Mutating a nanobody against a Mucilaginibacter lipocalin

The target was a lipocalin family protein from Mucilaginibacter, possibly just one domain of it.

Target sequence: MKYLIFTLLTAMIIEVSACKKNNHEVIANTTLTGKWKLARNKISSGGPMYWVKAANTTNVLFNNDSTLGGTTFPDFKQYTIKDSVTLTLTDDDKTQYQNYRYEIKGDSLNMSLSGPIICIEGCIMQFIKD

Starting nanobody, numbered sequentially rather than by an antibody scheme: QVQLQESGGGLVQPGGSLRLSCAASGSGSKILRMGWYRQAPGKQREQVATIYNRDYTAYADSVKGRFTISRDNAKNTVYLQMNSLKPEDTAVYYCNALYLDPDRAFGSSWGQGTQVTVSS

Folding the sequences together gives this model.
Amino acid sequence: MKYLIFTLLTAMIIEVSACKKNNHEVIANTTLTGKWKLARNKISSGGPMYWVKAANTTNVLFNNDSTLGGTTFPDFKQYTIKDSVTLTLTDDDKTQYQNYRYEIKGDSLNMSLSGPIICIEGCIMQFIKD
Amino acid sequence: QVQLQESGGGLVQPGGSLRLSCAASGSGSKILRMGWYRQAPGKQREQVATIYNRDYTAYADSVKGRFTISRDNAKNTVYLQMNSLKPEDTAVYYCNALYLDPDRAFGSSWGQGTQVTVSS
Repeated sequence: MKYLIFTLLTAMIIEVSACKKNNHEVIANTTLTGKWKLARNKISSGGPMYWVKAANTTNVLFNNDSTLGGTTFPDFKQYTIKDSVTLTLTDDDKTQYQNYRYEIKGDSLNMSLSGPIICIEGCIMQFIKD
Repeated sequence: QVQLQESGGGLVQPGGSLRLSCAASGSGSKILRMGWYRQAPGKQREQVATIYNRDYTAYADSVKGRFTISRDNAKNTVYLQMNSLKPEDTAVYYCNALYLDPDRAFGSSWGQGTQVTVSS
């Protein structure tokens, strides 16, 4: 994936420009915004995938101003909705980022790593709307 | 939380070799994969080599055939053997681990970085 970092940089620049140019699209998905409690993680230890319950105290807050709160992602302070299935989390300086594939069904949010850090088997976080 | 400690960086001439080490520690965490990334001045951090469960490995195209990642499971340590080093390999090299914290979600930890400089 030799172009992954370069492509993500270009996409971030385009997304920022698009959001700045069209203020109506900068507003995050209102279904996503708010506080979510981590319920369980789906993992593999080299065999079939299985669910592991999470501790009660882990959460994430997606603020309307695109800032990120809570305890799940301590290295990231901002998020961008890249498209209907991808979130990009970034640090304050936008020097580190991580994409997550996301899916919302009712009060349930699934997130999984989608680059540059990937997990070949499992690694799905399931959150419930708080 | 997983803590990572890198070592082994330094100054080396083109064509030389270095071996980086990354020791992982952390009570109760299950490490799912470890890897090496690098960041040259003015550039974004890029993947170099990753080792997964069952010793599956992945490498950046620019280092294939020259770099080898390996693991000592007894020491929770990964190594990056870097051979045939070129000036363009000059960067800060970071160890990264993806892990499951028994009390939290998936976590990712970075080491402090170790400088590798390839110059004549």

All structures and binding changes here were predicted by computer, not measured.

The first mutant was F to L at position 106 in CDR3, where the ring lay against target N41, I43, C123, I124 and M125. It came out level in the prediction and was not kept. Leucine still reached target N41, C123 and M125, so an aromatic ring seemed dispensable.

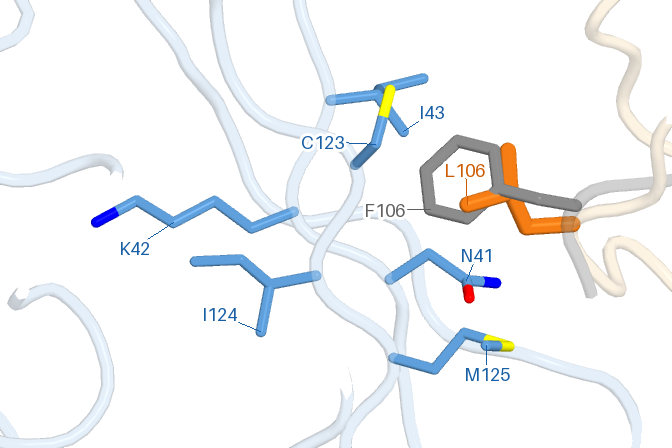
F to L at position 106, with the old side chain gray, the new one orange, and target residues including N41, C123 and M125 blue. Here and below, any dashes link polar atoms that lie close in one sampled model; the discussion ignores those that don't recur across predictions.

Next came R to S at position 33 in CDR1, with L to I at 98 and A to Y at 105 in CDR3. On the target, the arginine had hydrogen-bonded to the I118 backbone, the leucine had touched L113 and C119, and the alanine L38 and M125. The mutant underperformed in silico and was dropped. It could not be placed reliably, so crowding by the tyrosine was only a guess.

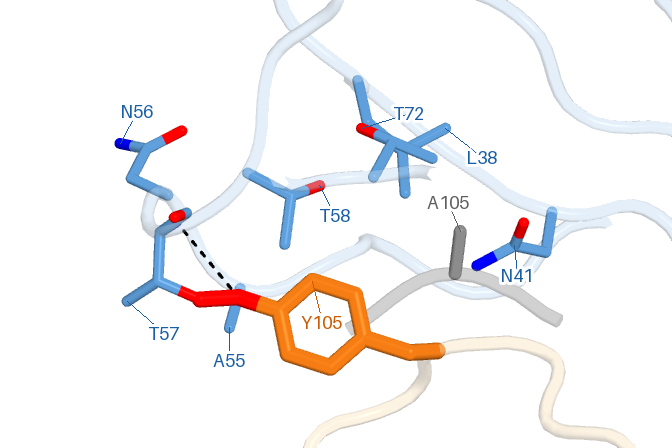
A to Y at position 105, near target L38, N41 and T58.

The third mutant paired Y to N at position 52 in CDR2 with G to R at 107 in CDR3. The tyrosine had rested on target I120, while the glycine had no consistent partner. The pair came out ahead in the prediction and became the parent. Asparagine only grazed target E121, while arginine reached target P74. That added reach may have helped, though neither mutation was tested alone.

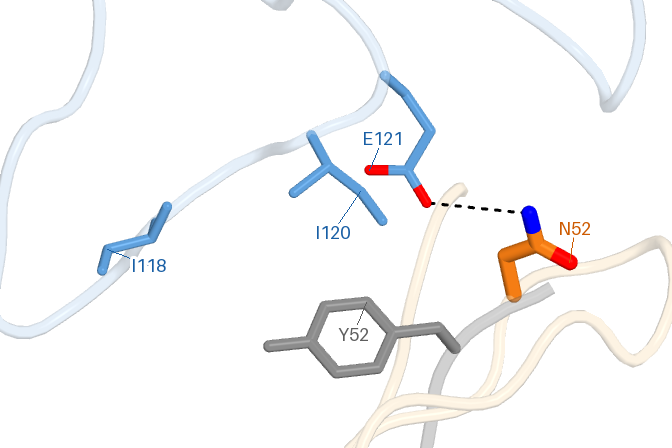
Y to N at position 52, near target I118, I120 and E121.

Two CDR3 mutations followed, N to Y at position 96 and F to Y at 106. The asparagine had touched target I117, and the phenylalanine the patch around target C123 and M125. This mutant fell far behind in the prediction and had no dependable binding mode. Extra bulk at 96 or a hydroxyl in a greasy patch could have been responsible.

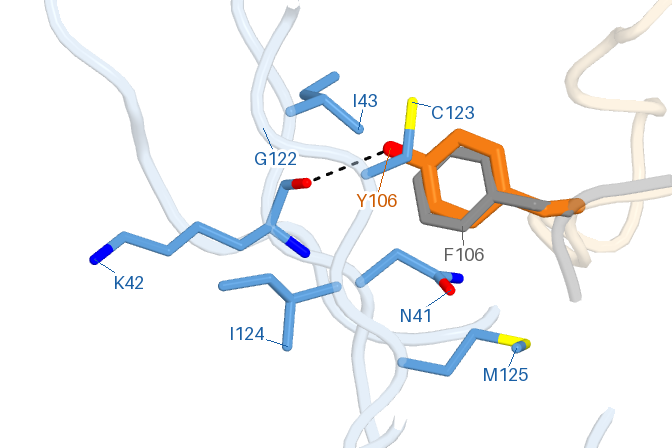
F to Y at position 106, near target I43, C123 and M125.

Another mutant changed all three CDRs: L to R at position 32, Y to S at 56 and D to N at 103. The leucine had brushed target I43, E121 and C123, the tyrosine had covered target I120, and the aspartate's backbone had bonded to target T58. It underperformed badly in silico. No trustworthy complex emerged, but replacing two hydrophobic side chains with polar ones was a plausible cost.

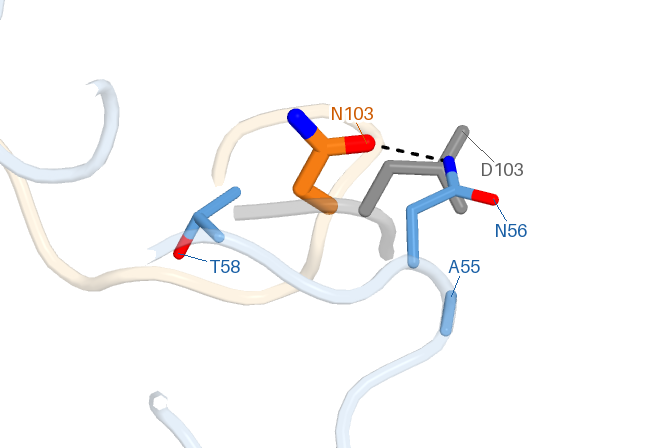
D to N at position 103, near target A55, N56 and T58.

R to N at position 104 in CDR3 was tried alone, replacing an arginine bonded to the backbone of target T71. It came out far ahead in the prediction and was kept. Binder N104 bonded through its backbone to target N41, rested on target V52 and bonded to the target K53 backbone. Its neighbors gained contacts with target A55, T57 and T58, although those with target I124 and P74 were lost. The shorter, neutral side chain probably let the loop settle against these strands.

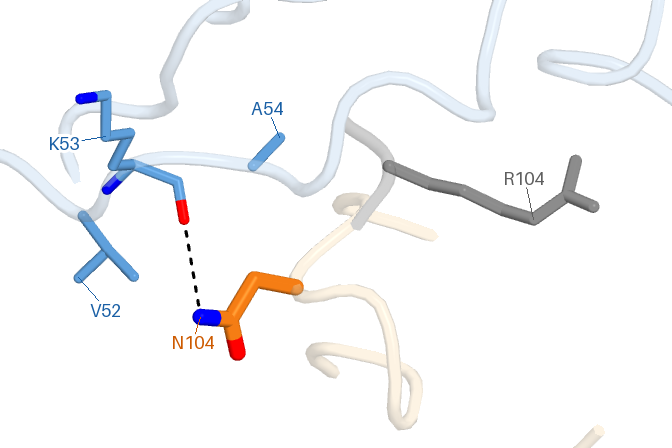
R to N at position 104, near target V52, K53 and A54, with the old binder laid onto the new pose.

In CDR2, N to K at position 52 was combined with N to K at 53. These asparagines had only skimmed target G46 and S45, respectively. The mutant outperformed the parent in silico and replaced it. Both lysines lay against target S45, binder K52 also met target G46, and binder K53 formed a backbone-to-backbone hydrogen bond with that serine. A closer fit to this loop apparently outweighed some lost packing by binder R54.

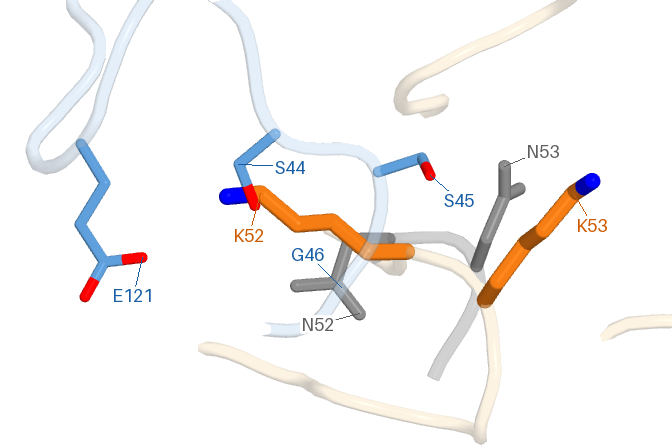
N to K at positions 52 and 53, near target S45, G46 and E121.

Then came N to D at position 104, F to Y at 106 and R to Y at 107. On the target, the asparagine had engaged N41 and V52 through A54, the phenylalanine L113, C123 and M125, and the arginine the backbones of T71 and T72. The prediction put this mutant far behind, with no credible placement. Aspartate's side chain cannot donate a hydrogen bond as asparagine's can, and tyrosine at 106 had now appeared in two large losses, making both suspects.

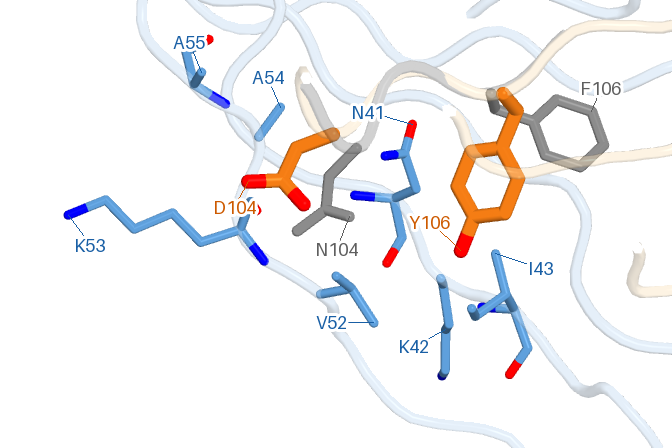
N to D at position 104 and F to Y at 106, laid onto the parent's pose near target N41, I43 and K53.

A to G at position 105 was paired with F to M at 106. The alanine had sat on target T58, and the ring on target L113, C123 and M125. In silico, the pair underperformed by a wide margin. Glycine made only glancing contacts, methionine met target N41, C123 and M125, and the CDR2 lysines lost contacts with target S45. A floppier CDR3 may have unsettled the wider interface.

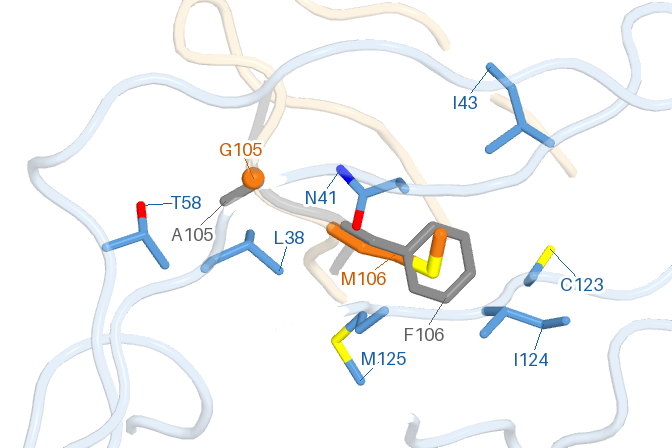
A to G at position 105 and F to M at 106, near target T58, C123 and M125.

The tenth mutant combined R to L at position 33, K to N at 52 and F to L at 106. On the target, the arginine had bonded to the I118 backbone, the lysine had touched S45 and G46, and the phenylalanine L113, C123 and M125. It came out ahead in the prediction, and all three mutations were carried forward. Binder L33, N52 and Y56 gathered around target I120, framework Y37 gained target P116, and binder L106 held target C123 and M125. Since leucine at 106 had earlier been neutral alone, better burial of target I120 seemed the likelier explanation.

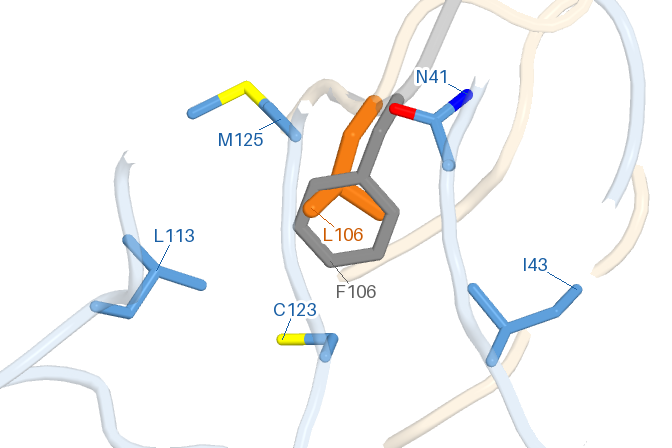
F to L at position 106, near target L113, C123 and M125.

R to V at position 107 replaced the arginine bonded to the target T71 and T72 backbones. The prediction was essentially unchanged, and the parent stayed. Valine scarcely reached target T72, suggesting that those hydrogen bonds added little overall.

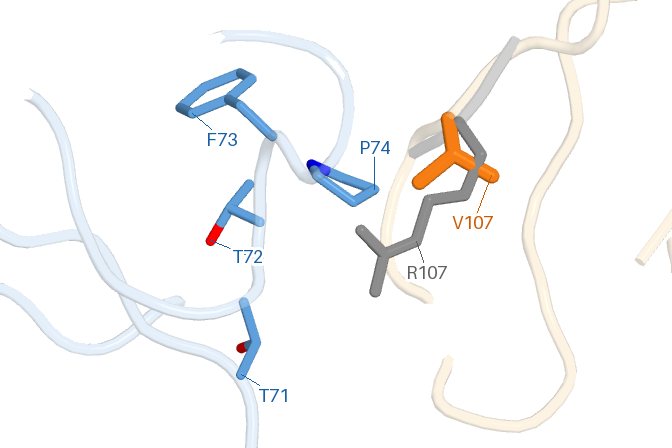
R to V at position 107, near target T71, T72 and P74.

N to D at position 96 came with R to W at 107. The asparagine had leaned on target I117, and the arginine had bonded to target T71 and T72. This mutant underperformed heavily in silico. Tryptophan found target P74, but aspartate had no lasting partner, and some packing on target P116 and I120 disappeared. Because losing the arginine had been tolerated, a charge beside the target's hydrophobic I117 was the stronger suspect, though tryptophan's bulk could also have hurt.

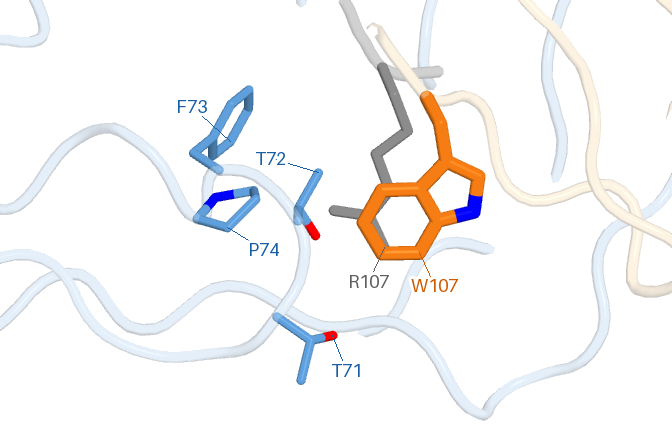
R to W at position 107, near target T72, F73 and P74.

L to F at position 33 and N to D at 52 changed two residues that touched target I120. Together they came out behind in the prediction. Phenylalanine spread across target I118, C119 and I120, but aspartate sat close to target E121, and binder Y37 and Y56 each lost a contact. Repulsion between the acids, or displacement by the ring, could have explained it.

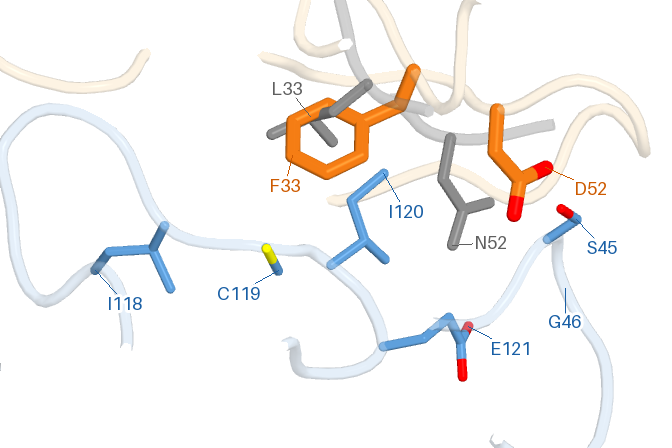
L to F at position 33 and N to D at 52, near target I118, I120 and E121.

The next mutant carried K to T at position 30 and L to Q at 33 in CDR1, plus R to G at 54 in CDR2. The lysine had bonded to target S45 and Y50, the leucine had touched target I120, and the arginine had bonded to the target G46 backbone. It roughly tied in silico and was not adopted. Glutamine stayed on target I120 and added bonds to the target I118 and I120 backbones, perhaps offsetting those lost at 30 and 54.

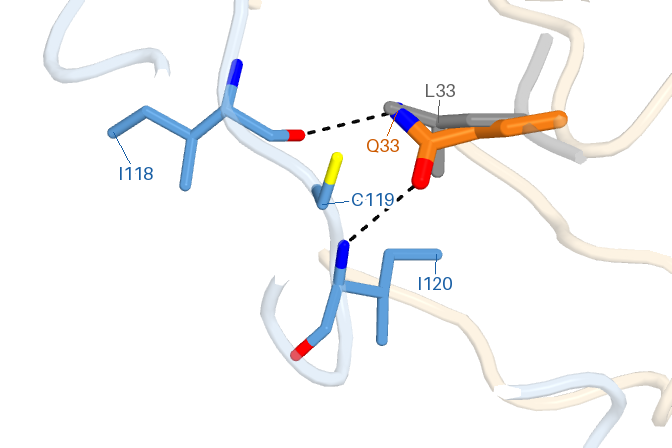
L to Q at position 33, near target I118, C119 and I120.

L to I at position 32 was tried with N to S at 104. The leucine had contacted target I43, and the asparagine target N41 and V52 through A54. The prediction hardly moved, so the parent remained. Isoleucine added target S45, while serine kept only the backbone bond to target N41. A small polar residue may have sufficed at 104, unless isoleucine masked a loss.

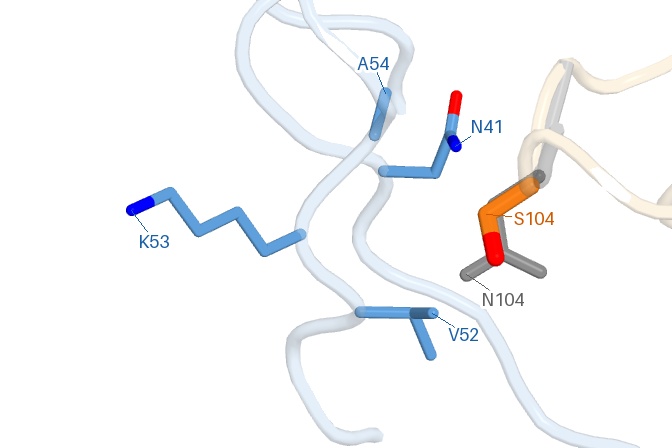
N to S at position 104, near target N41, V52 and K53.

N to G at position 52 and L to H at 98 replaced residues resting on target I120 and L113, respectively. The mutant landed far behind in the prediction. Glycine lost touch with the target, while histidine met target L113 and C123. Less cover for target I120, or a polar ring on a hydrophobic surface, may have been the cost.

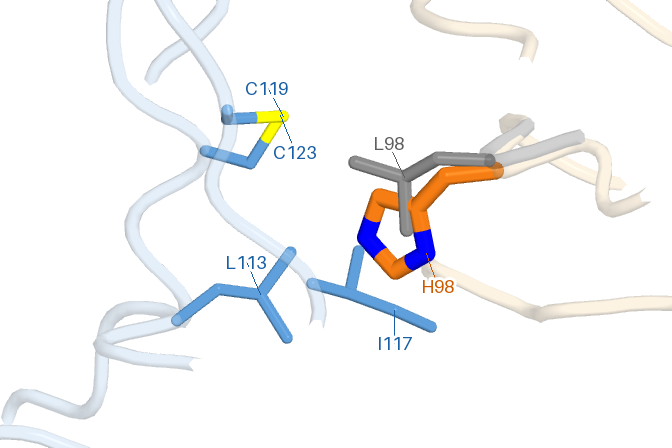
L to H at position 98, near target L113, I117 and C123.

The best design was the tenth mutant, which far outperformed the start in silico and had a confidently predicted interface. It differed from the start by carrying L33, N52, K53, N104, L106 and R107.

Final sequence: QVQLQESGGGLVQPGGSLRLSCAASGSGSKILLMGWYRQAPGKQREQVATINKRDYTAYADSVKGRFTISRDNAKNTVYLQMNSLKPEDTAVYYCNALYLDPDNALRSSWGQGTQVTVSS

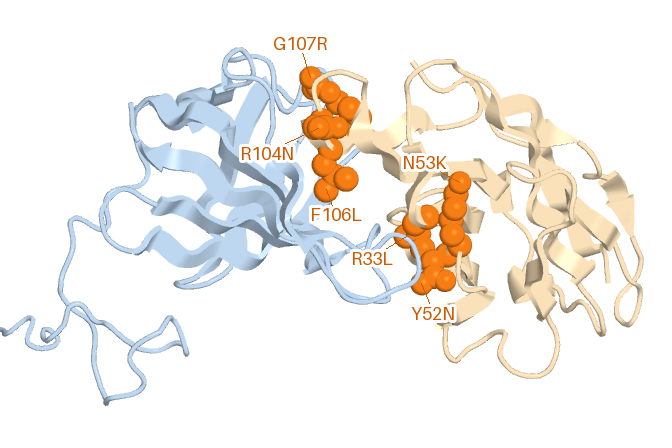
The final complex, with the target pale blue, the binder pale orange and side chains that differ from the start as orange spheres.

Overall, the predictions favored a binder that surrounded the target's hydrophobic P116 to I120 loop with uncharged side chains: binder L33, N52 and Y56 on target I120, and binder Y37, N96 and W110 on target I117. Binder leucines at 32, 98, 100 and 106 covered target I43, L113, C123 and M125, with phenylalanine also acceptable at 106. The clearest single gain was a short, neutral polar residue at 104, beside target N41 and K53. Binder K30, R54 and R107 supplied hydrogen bonds but appeared replaceable. The predictions disfavored mutants with aspartate at 52, 96 or 104, glycine at 52 or 105, tyrosine at 96, 105 or 106, or histidine at 98, although each of these was tested only alongside other mutations.